# A helical minibinder against a DUF7352 protein

The starting design is an 85-residue minibinder with two long helices, and it has no well-defined seat on its target, a DUF7352 domain-containing protein from Oceanospirillaceae. Every structure here is predicted, and every outcome is computed from the modelled interface rather than measured.

Target sequence: MNAIHKYRLEVSDSTNTLQLKEGYRVVRFEYLVAEKGLFMWVEEPLRADVPTCEAAFRVAMTGKPVAMSYEYLDTALDPFGPEAYHLFRVETERQVQSGPEPKLVHHQAA

Starting binder: SEEIRELEEEWAMQKEYYPRQKRLLKSLMRYAKREYEEAKAAGDKRRMKQYLRWYETAKRKYKRLIRQFAEAKREYRRRMRELSQ

Backbone model:
């Protein structure tokens, strides 16, 4: 048995860190006008024997640098402006303890 | 009537919104396709997979947007007929 939970995410150079059930799946990423923000919907197991894990996400506007290791998940559009926001999964299992932010080498301009 | 005026204003906003989002999604598809081709030329299979997902995501949203615009137009026309009787 699974449930879908909604999480607010921030657009910034930093990561959004959440505690999610192992086996979670990101289902939707959208800008909500009424709440003036970006939200991620995540399907999560409800079983009590499923542990939580730390999951990290980055939201970046088009053209902003992101580390090459990030996994692209989805894009949300601002309904009132020209902005597009891109959702990435930041962490693989290993990198927990020291995370000097990666410095991106090039700006992405078309 | 005030209801007609409000409906016309709502439709006017939708006529600006949907073409703007369409242009944005098309530009995202072009961007992702270009990045995919560059990754392919560099032999970077990981980035190829990433930008293919990006392209297909934008394409799916584009198709949905086209359907939503057609529905908005039909809804506007229907409500205008009802209010104009």
């Amino acid at each position: 048995m699974n449930a879908i939970h909604k999480y607010r995410l921030e657009v910034s150079d930093s990561t959004n860190t959440l505690q999610l059930k192992e086996g979670y799946r990101v289902v939707r990423f959208e800008y909500l006008v009424a709440e003036k923000g970006l939200f991620m919907w995540v399907e999560e197991p409800l079983r009590a024997d499923v542990p939580t894990c730390e999951a990290a996400f980055r939201v970046a506007m088009t053209g902003k640098p992101v580390a090459m290791s990030y996994e692209y998940l989805d894009t949300a559009l601002d309904p009132f402006g020209p902005e597009a926001y891109h959702l990435f999964r930041v962490e693989t299992e290993r990198q927990v303890q020291s995370g000097p932010e990666p410095k991106l080498v090039h700006h992405q301009a078309a | 009537s005030e209801e007609i005026r409000e409906l016309e204003e709502e439709w006017a906003m939708q006529k600006e919104y949907y073409p703007r989002q369409k242009r944005l999604l098309k530009s995202l598809m072009r961007y992702a396709k270009r990045e995919y081709e560059e990754a392919k030329a560099a032999g970077d299979k990981r980035r190829m997979k990433q930008y293919l997902r990006w392209y297909e995501t934008a394409k799916r949203k584009y198709k949905r947007l086209i359907r939503q615009f057609a529905e908005a137009k039909r809804e506007y026309r229907r409500r205008m007929r009802e209010l104009s009787q």

Each round mutates the incumbent, meaning the best design so far. Mutations are always in the binder, and they carry forward only when the variant outranks the incumbent.

## The inward faces of helices 1 and 2

Round 1 makes Tyr31Met on helix 1. With the starting pose uncertain, the tyrosine has no assignable partner. The variant ranks better and becomes the incumbent. Met31 lies against target His107, and its flexible, nonpolar side chain probably fits the imidazole ring more easily than a rigid phenol does.

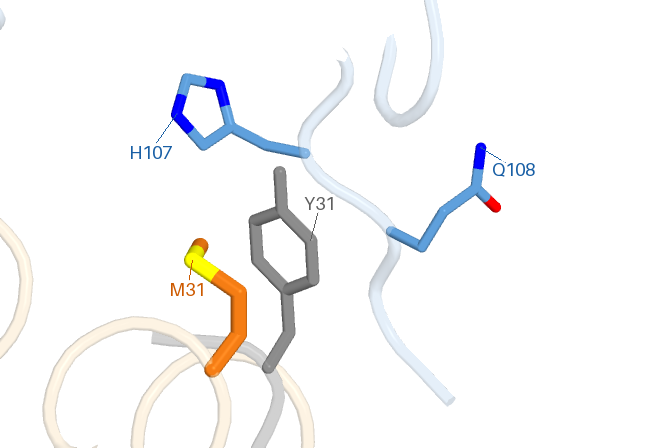
Tyr31Met beside target His107 and Gln108, with the old side chain gray, the new one orange and target residues blue. Only one of the repeated predictions is pictured each time, with dashes for its possible hydrogen bonds; the description keeps to bonds found in a majority of the models.

Round 2 tries Lys61Thr on helix 2. The lysine forms a salt bridge with target Asp74 and rests on target Thr75, hydrogen-bonding to its backbone. This variant ranks far worse. It cannot be placed reliably, likely because threonine has neither the charge nor the reach to engage that strand.

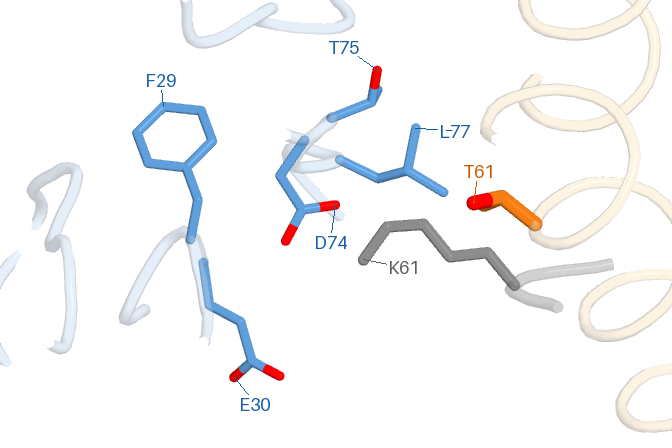
Lys61Thr with target Asp74, Thr75 and Leu77.

Round 3 combines Leu25Ile + Leu28Glu + Arg47Ser + Gln50Phe. Binder Leu25, Leu28 and Arg47 touch target Leu77, His86 and Met68, respectively, while Gln50 bonds to the target's Tyr70 backbone and leans on its Tyr72. The set underperforms badly in silico, and the pose becomes uncertain. Burying a carboxylate at position 28 or losing the hydrogen bond at 50 could be responsible, but the effects cannot be separated.

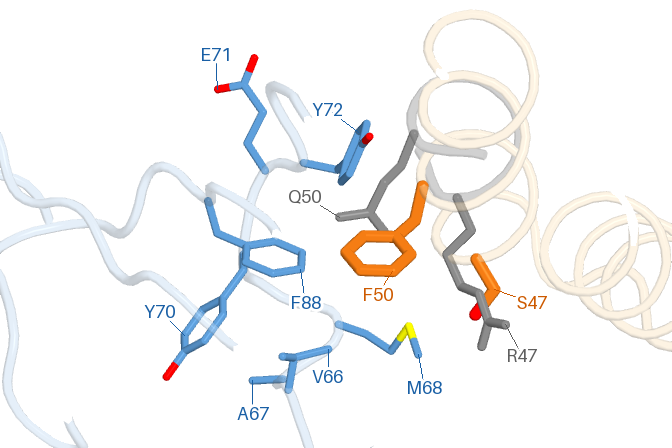
Gln50Phe and Arg47Ser near target Met68, Tyr70 and Tyr72.

Round 4, Arg20Glu, reverses the charge of a residue that only grazes the target loop from Pro79 to Pro82. It is expected to hurt a great deal, and no dependable pose remains. So slight a contact does not explain the result, though repulsion from target Asp78 and Glu83, which flank that stretch, is plausible.

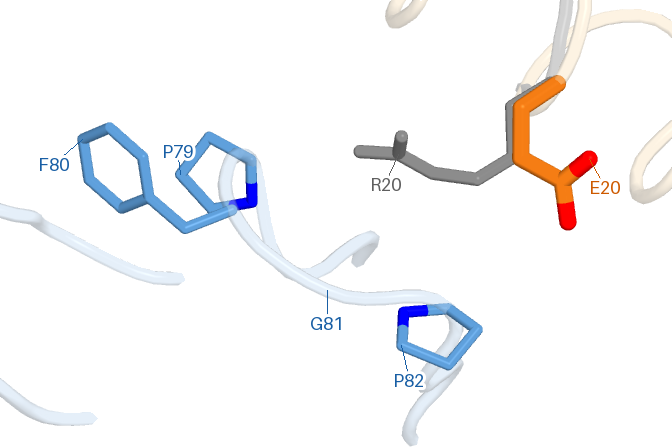
Arg20Glu laid onto the earlier design's pose, beside target Pro79 through Pro82.

Round 5 makes Lys61Gln, again replacing the partner of target Asp74 and Thr75. The design ranks far worse and has no clear placement. Glutamine is longer than threonine and can still donate hydrogen bonds, so the two results together suggest that the positive charge is what matters.

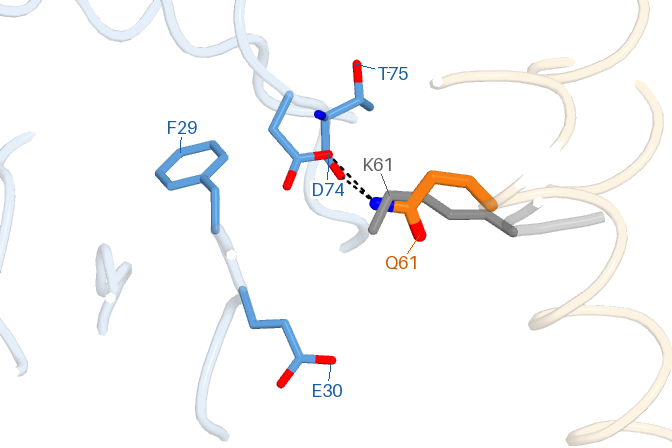
Lys61Gln with target Phe29, Glu30, Asp74 and Thr75.

## Along the target's C-terminal tail

In round 6, Ser27Leu enlarges a small residue that sits against target Ala109. The variant ranks worse, with its position on the target unresolved. There may be too little room for leucine where the tail passes helix 1.

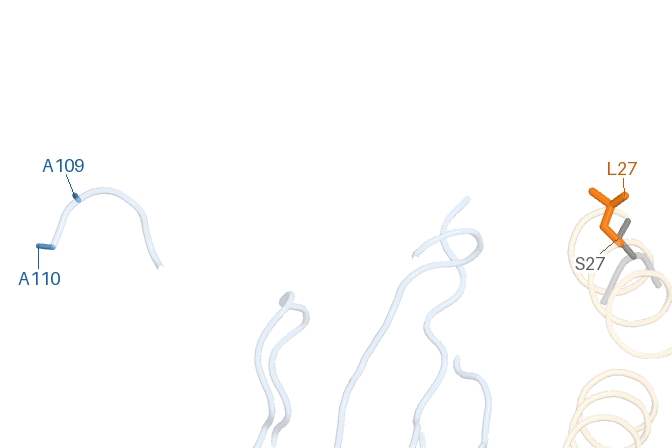
Ser27Leu next to target Ala109 and Ala110.

Round 7 tests Tyr51Phe, where the tyrosine both touches target His107 and hydrogen-bonds to it. Phenylalanine underperforms in silico, and the pose is no longer trustworthy. Since only the hydroxyl is removed, its hydrogen bond probably helps position the histidine.

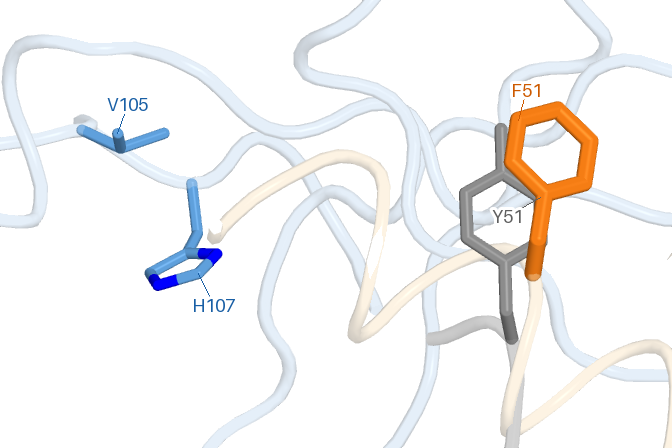
Tyr51Phe with target Val105 and His107.

Round 8 puts Met31Arg at another contact with target His107. It ranks worse and leaves the docking uncertain. Methionine has now outranked both tyrosine and arginine, which suggests a preference for a moderately sized nonpolar side chain over a bulky or charged one.

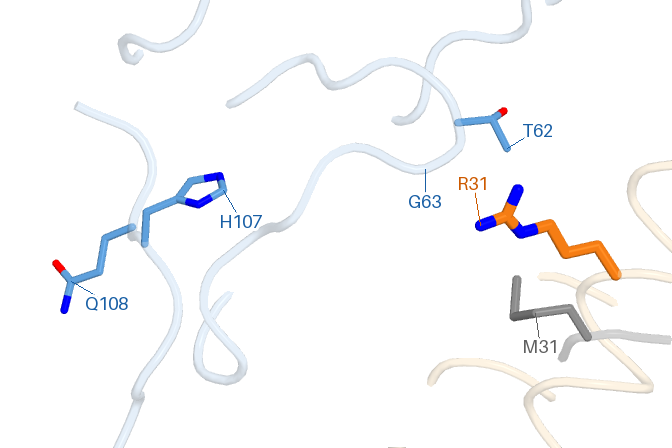
Met31Arg among target Thr62, Gly63, His107 and Gln108.

## The strand around target Tyr72 and the loop beyond

Round 9 pairs Gln50Glu + Lys61Tyr. The glutamine meets target Tyr70 and Tyr72, and the lysine meets target Asp74 and Thr75. Together the mutations are expected to hurt severely, and the complex has no settled arrangement. Glutamate cannot donate a hydrogen bond to a backbone carbonyl and tyrosine cannot form the salt bridge, so either may contribute.

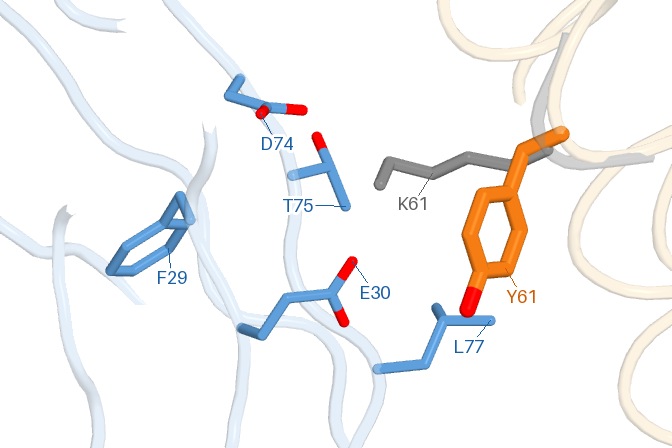
Lys61Tyr laid onto the earlier design's pose, near target Asp74, Thr75 and Leu77.

Round 10 pairs Gln21His + Gln50Asn. Binder Gln21 touches target Leu77 and bonds to the target's Asp78 backbone, while Gln50 bonds to the target's Tyr70 backbone and touches its Tyr72. The pair ranks far better and is carried forward. His21 keeps the glutamine's contacts, reaches target Pro82 and adds a hydrogen bond to the target's Gly81 backbone. Asn50 stays against target Tyr72 and now bonds to that residue's backbone. Nearby, binder Tyr17 shifts from target Pro79 to Phe80 and Gly81. A ring that both packs and hydrogen-bonds may suit the loop, and a shorter amide may suit the strand, but neither is tested alone.

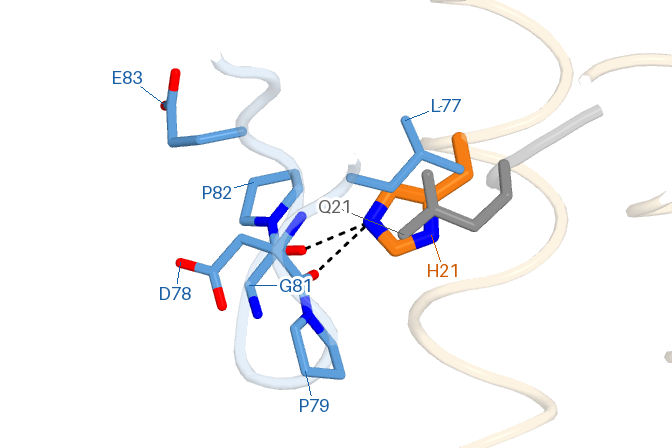
Gln21His against target Leu77, Asp78, Gly81 and Pro82.

Round 11 makes Leu25Trp, replacing a leucine that rests on target Leu77. Tryptophan outperforms it in silico and joins the incumbent. The indole spans target Thr75 and Leu77, and covering more of the strand is the likely benefit. The loop contacts also adjust: binder Arg20 now bonds to the backbone of target Pro79 and Gly81, and binder Tyr17 returns to Pro79.

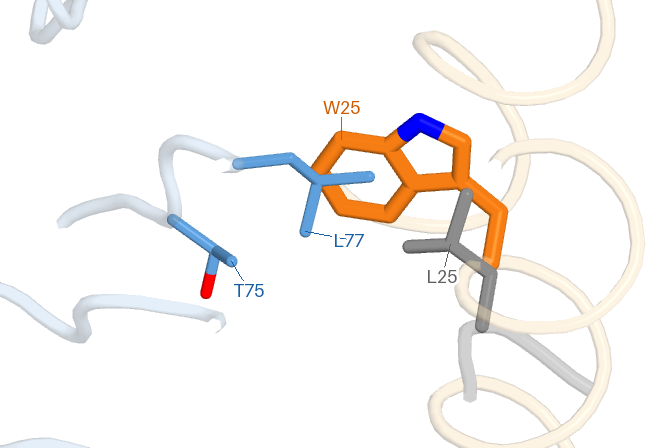
Leu25Trp with target Thr75 and Leu77.

## The tail and the loop at target Met68

Round 12 tries Ser27Ala. In the current incumbent, the serine's backbone hydrogen-bonds to the backbone of target Ala110. The ranking is essentially unchanged, so serine stays. Binder Ala27 and Leu28 now touch target Ala109, while binder Arg30 lets go of Ala110. This looks like an even trade, and given the leucine result, small size seems more important than the hydroxyl.

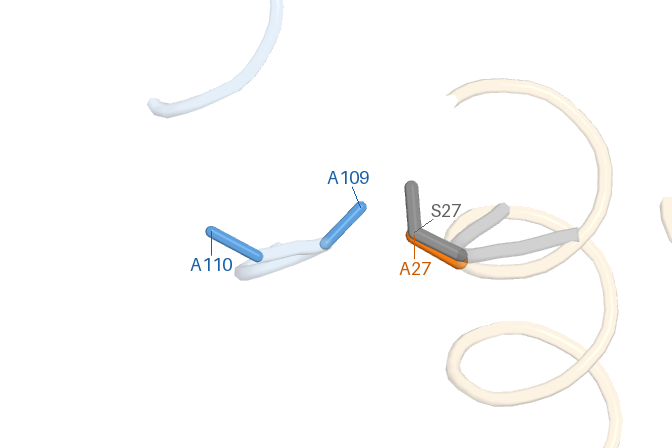
Ser27Ala beside target Ala109 and Ala110.

Round 13 brings Glu35Tyr to a glutamate lying against target His107. It ranks far worse. The tyrosine finds no lasting partner, and binder Ser27 and Arg30 lose target Ala110. Because round 12 gives up Ala110 contacts at little cost, the lost His107 contact is the likelier cause.

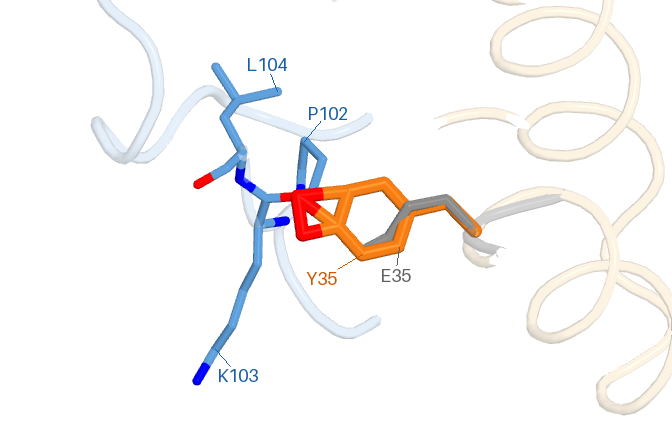
Glu35Tyr, with the old binder laid onto the new pose, near target Pro102, Lys103 and Leu104.

Round 14 combines Ser27Lys + Leu28Gly + Arg46Glu + Arg47Tyr. The first two positions contact target Ala110 and His86. Binder Arg46 bonds to the backbone of target Met68 and Ser69, and binder Arg47 lies along that methionine. The variant underperforms heavily in silico and cannot be placed with confidence. Crowding at 27, a helix-weakening glycine at 28 and the loss of both arginines are all possible reasons.

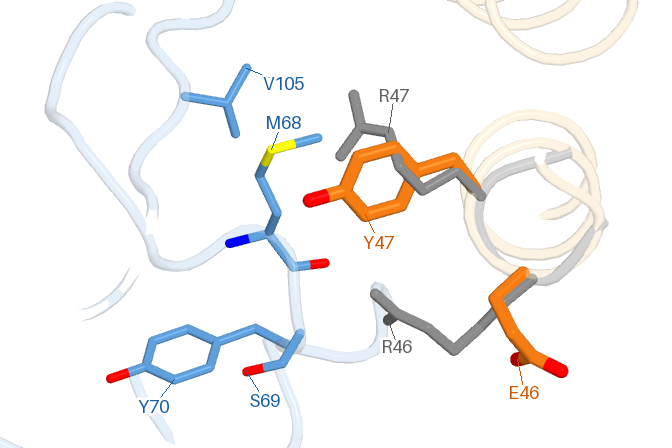
Arg47Tyr and Arg46Glu laid onto the earlier design's pose, by target Met68, Ser69 and Tyr70.

In round 15, Tyr51Trp replaces the ring that hydrogen-bonds to target His107. The mutation is expected to hurt greatly. Tryptophan contacts target Val105 instead, and the binder's contacts with target Ala110 disappear. Taken with the phenylalanine result, this suggests the site needs tyrosine's particular placement of a hydroxyl.

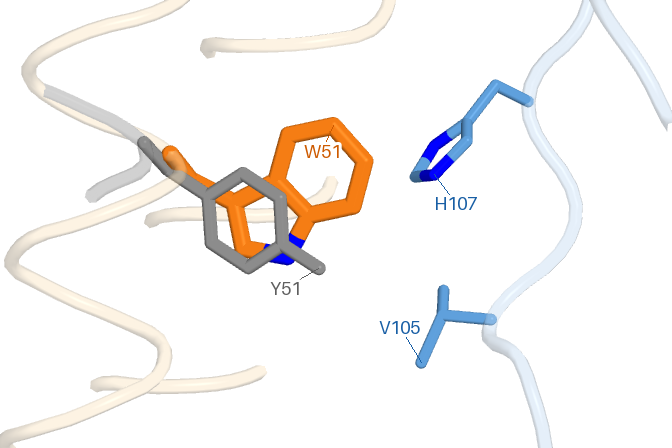
Tyr51Trp with target Val105 and His107.

## Across the sheet and its flanking loops

Round 16 makes His21Gln + Trp25Gln + Arg53Glu + Lys61Asn. Between them, binder His21, Trp25 and Lys61 engage target Asp74, Thr75, Leu77 and Asp78. Binder Arg53 forms a salt bridge with target Glu71, lies over the target's Tyr72 and Leu73, and bonds to the latter's backbone. The design ranks far worse. Its pose shifts, with Gln21 bonding to the backbone of target Gly81 and Glu83 while the other new residues only brush the surface. Losing packing and charge pairing along the strand together probably accounts for the drop.

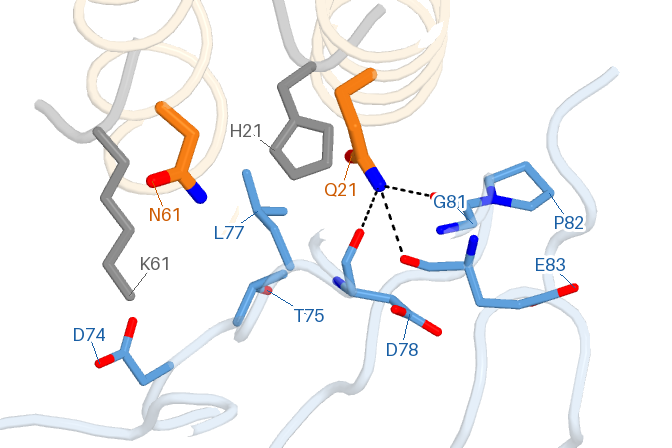
His21Gln and Lys61Asn with target Asp74, Thr75, Leu77, Gly81 and Glu83.

Round 17 tests Ser27Ile + Leu28Gln + Arg46His + Arg64Phe. The first three positions meet the target's Ala110, His86 and Met68–Ser69 loop, and binder Arg64 forms a salt bridge with target Glu30. This combination underperforms by a wide margin in silico. His46 still bonds to the loop's backbone, but Gln28 merely skims the sheet, and neither Ile27 nor Phe64 keeps a consistent contact. Those losses are the more likely causes, though none is isolated.

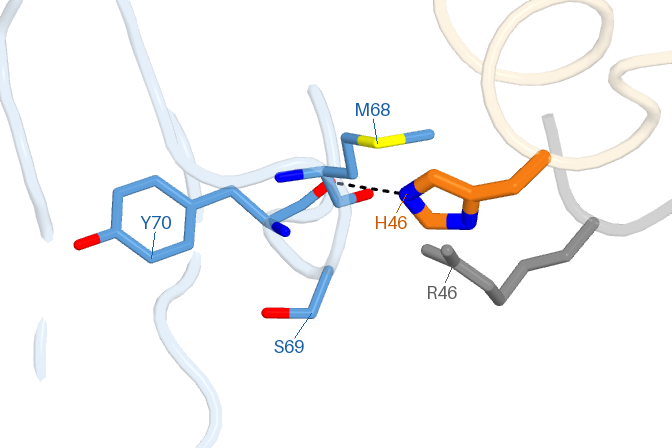
Arg46His beside target Met68, Ser69 and Tyr70.

Round 18 combines Met13Phe + Tyr17Val + Leu28Phe + Arg53Phe. Binder Met13 has no regular partner, Tyr17 touches target Pro79, Leu28 touches target His86, and Arg53 engages target Glu71 through Leu73. The variant ranks better and becomes the incumbent. Phe13 reaches target Pro79 and Phe80, and Val17 keeps the proline contact. Phe28 nestles among target Thr62, Thr75, Ala84, His86 and Ala109. Phe53 still covers target Tyr72 and Leu73, without the arginine's salt bridge or hydrogen bond. Broader nonpolar packing plausibly outweighs those polar losses, but the gain belongs to the whole set.

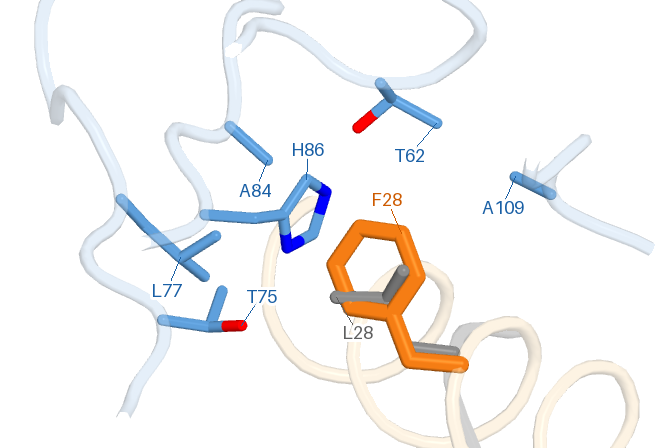
Leu28Phe among target Thr62, Thr75, Leu77, Ala84, His86 and Ala109.

## The whole interface

The best design is the round 18 variant, carrying Met13Phe + Tyr17Val + Gln21His + Leu25Trp + Leu28Phe + Tyr31Met + Gln50Asn + Arg53Phe. It ranks far better than the start, and its interface is confidently predicted.

Final binder: SEEIRELEEEWAFQKEVYPRHKRLWKSFMRMAKREYEEAKAAGDKRRMKNYLFWYETAKRKYKRLIRQFAEAKREYRRRMRELSQ

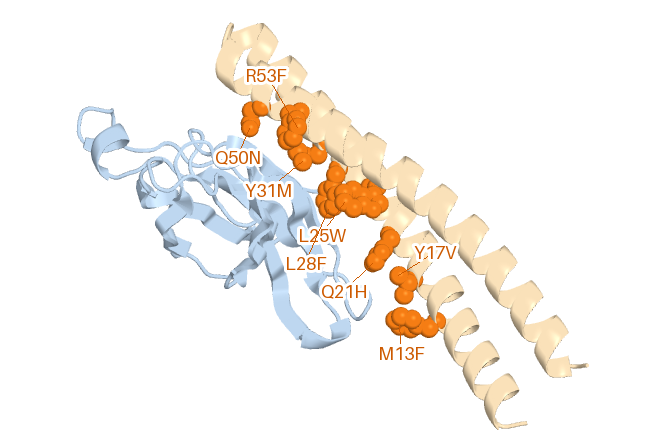
The final complex, with the target pale blue, the binder pale orange and side chains that differ from the start as orange spheres.

The predictions favor a binder that covers the target's sheet with large nonpolar side chains. Binder Trp25 and Phe28 lie over the region around target Thr75, while binder Phe53 and the unchanged Trp54 gather around target Tyr72. Polar groups with the right reach line this patch. The clearest case is binder Lys61, whose positive charge pairs with target Asp74, and binder Asn50 and Arg46 add hydrogen bonds to exposed target backbone.

At the target's Asp78–Pro82 loop, the favored design offers hydrogen bonds from Arg20 and His21 and nonpolar surface from Phe13 and Val17. The choices at binder positions 13, 17, 21, 28, 50 and 53 are supported only in combination. At the tail, the predictions favor surrounding target His107 with binder Met31, Glu35 and Tyr51, and keeping binder position 27 as small as serine or alanine.

The changes to avoid, on these predictions, are a neutral residue at binder position 61, an acid at 20, bulk at 27, tyrosine or arginine at 31, tyrosine at 35, and another aromatic in place of Tyr51. Polar residues or glycine at 28 are also suspect, since every set that includes one ranks far worse.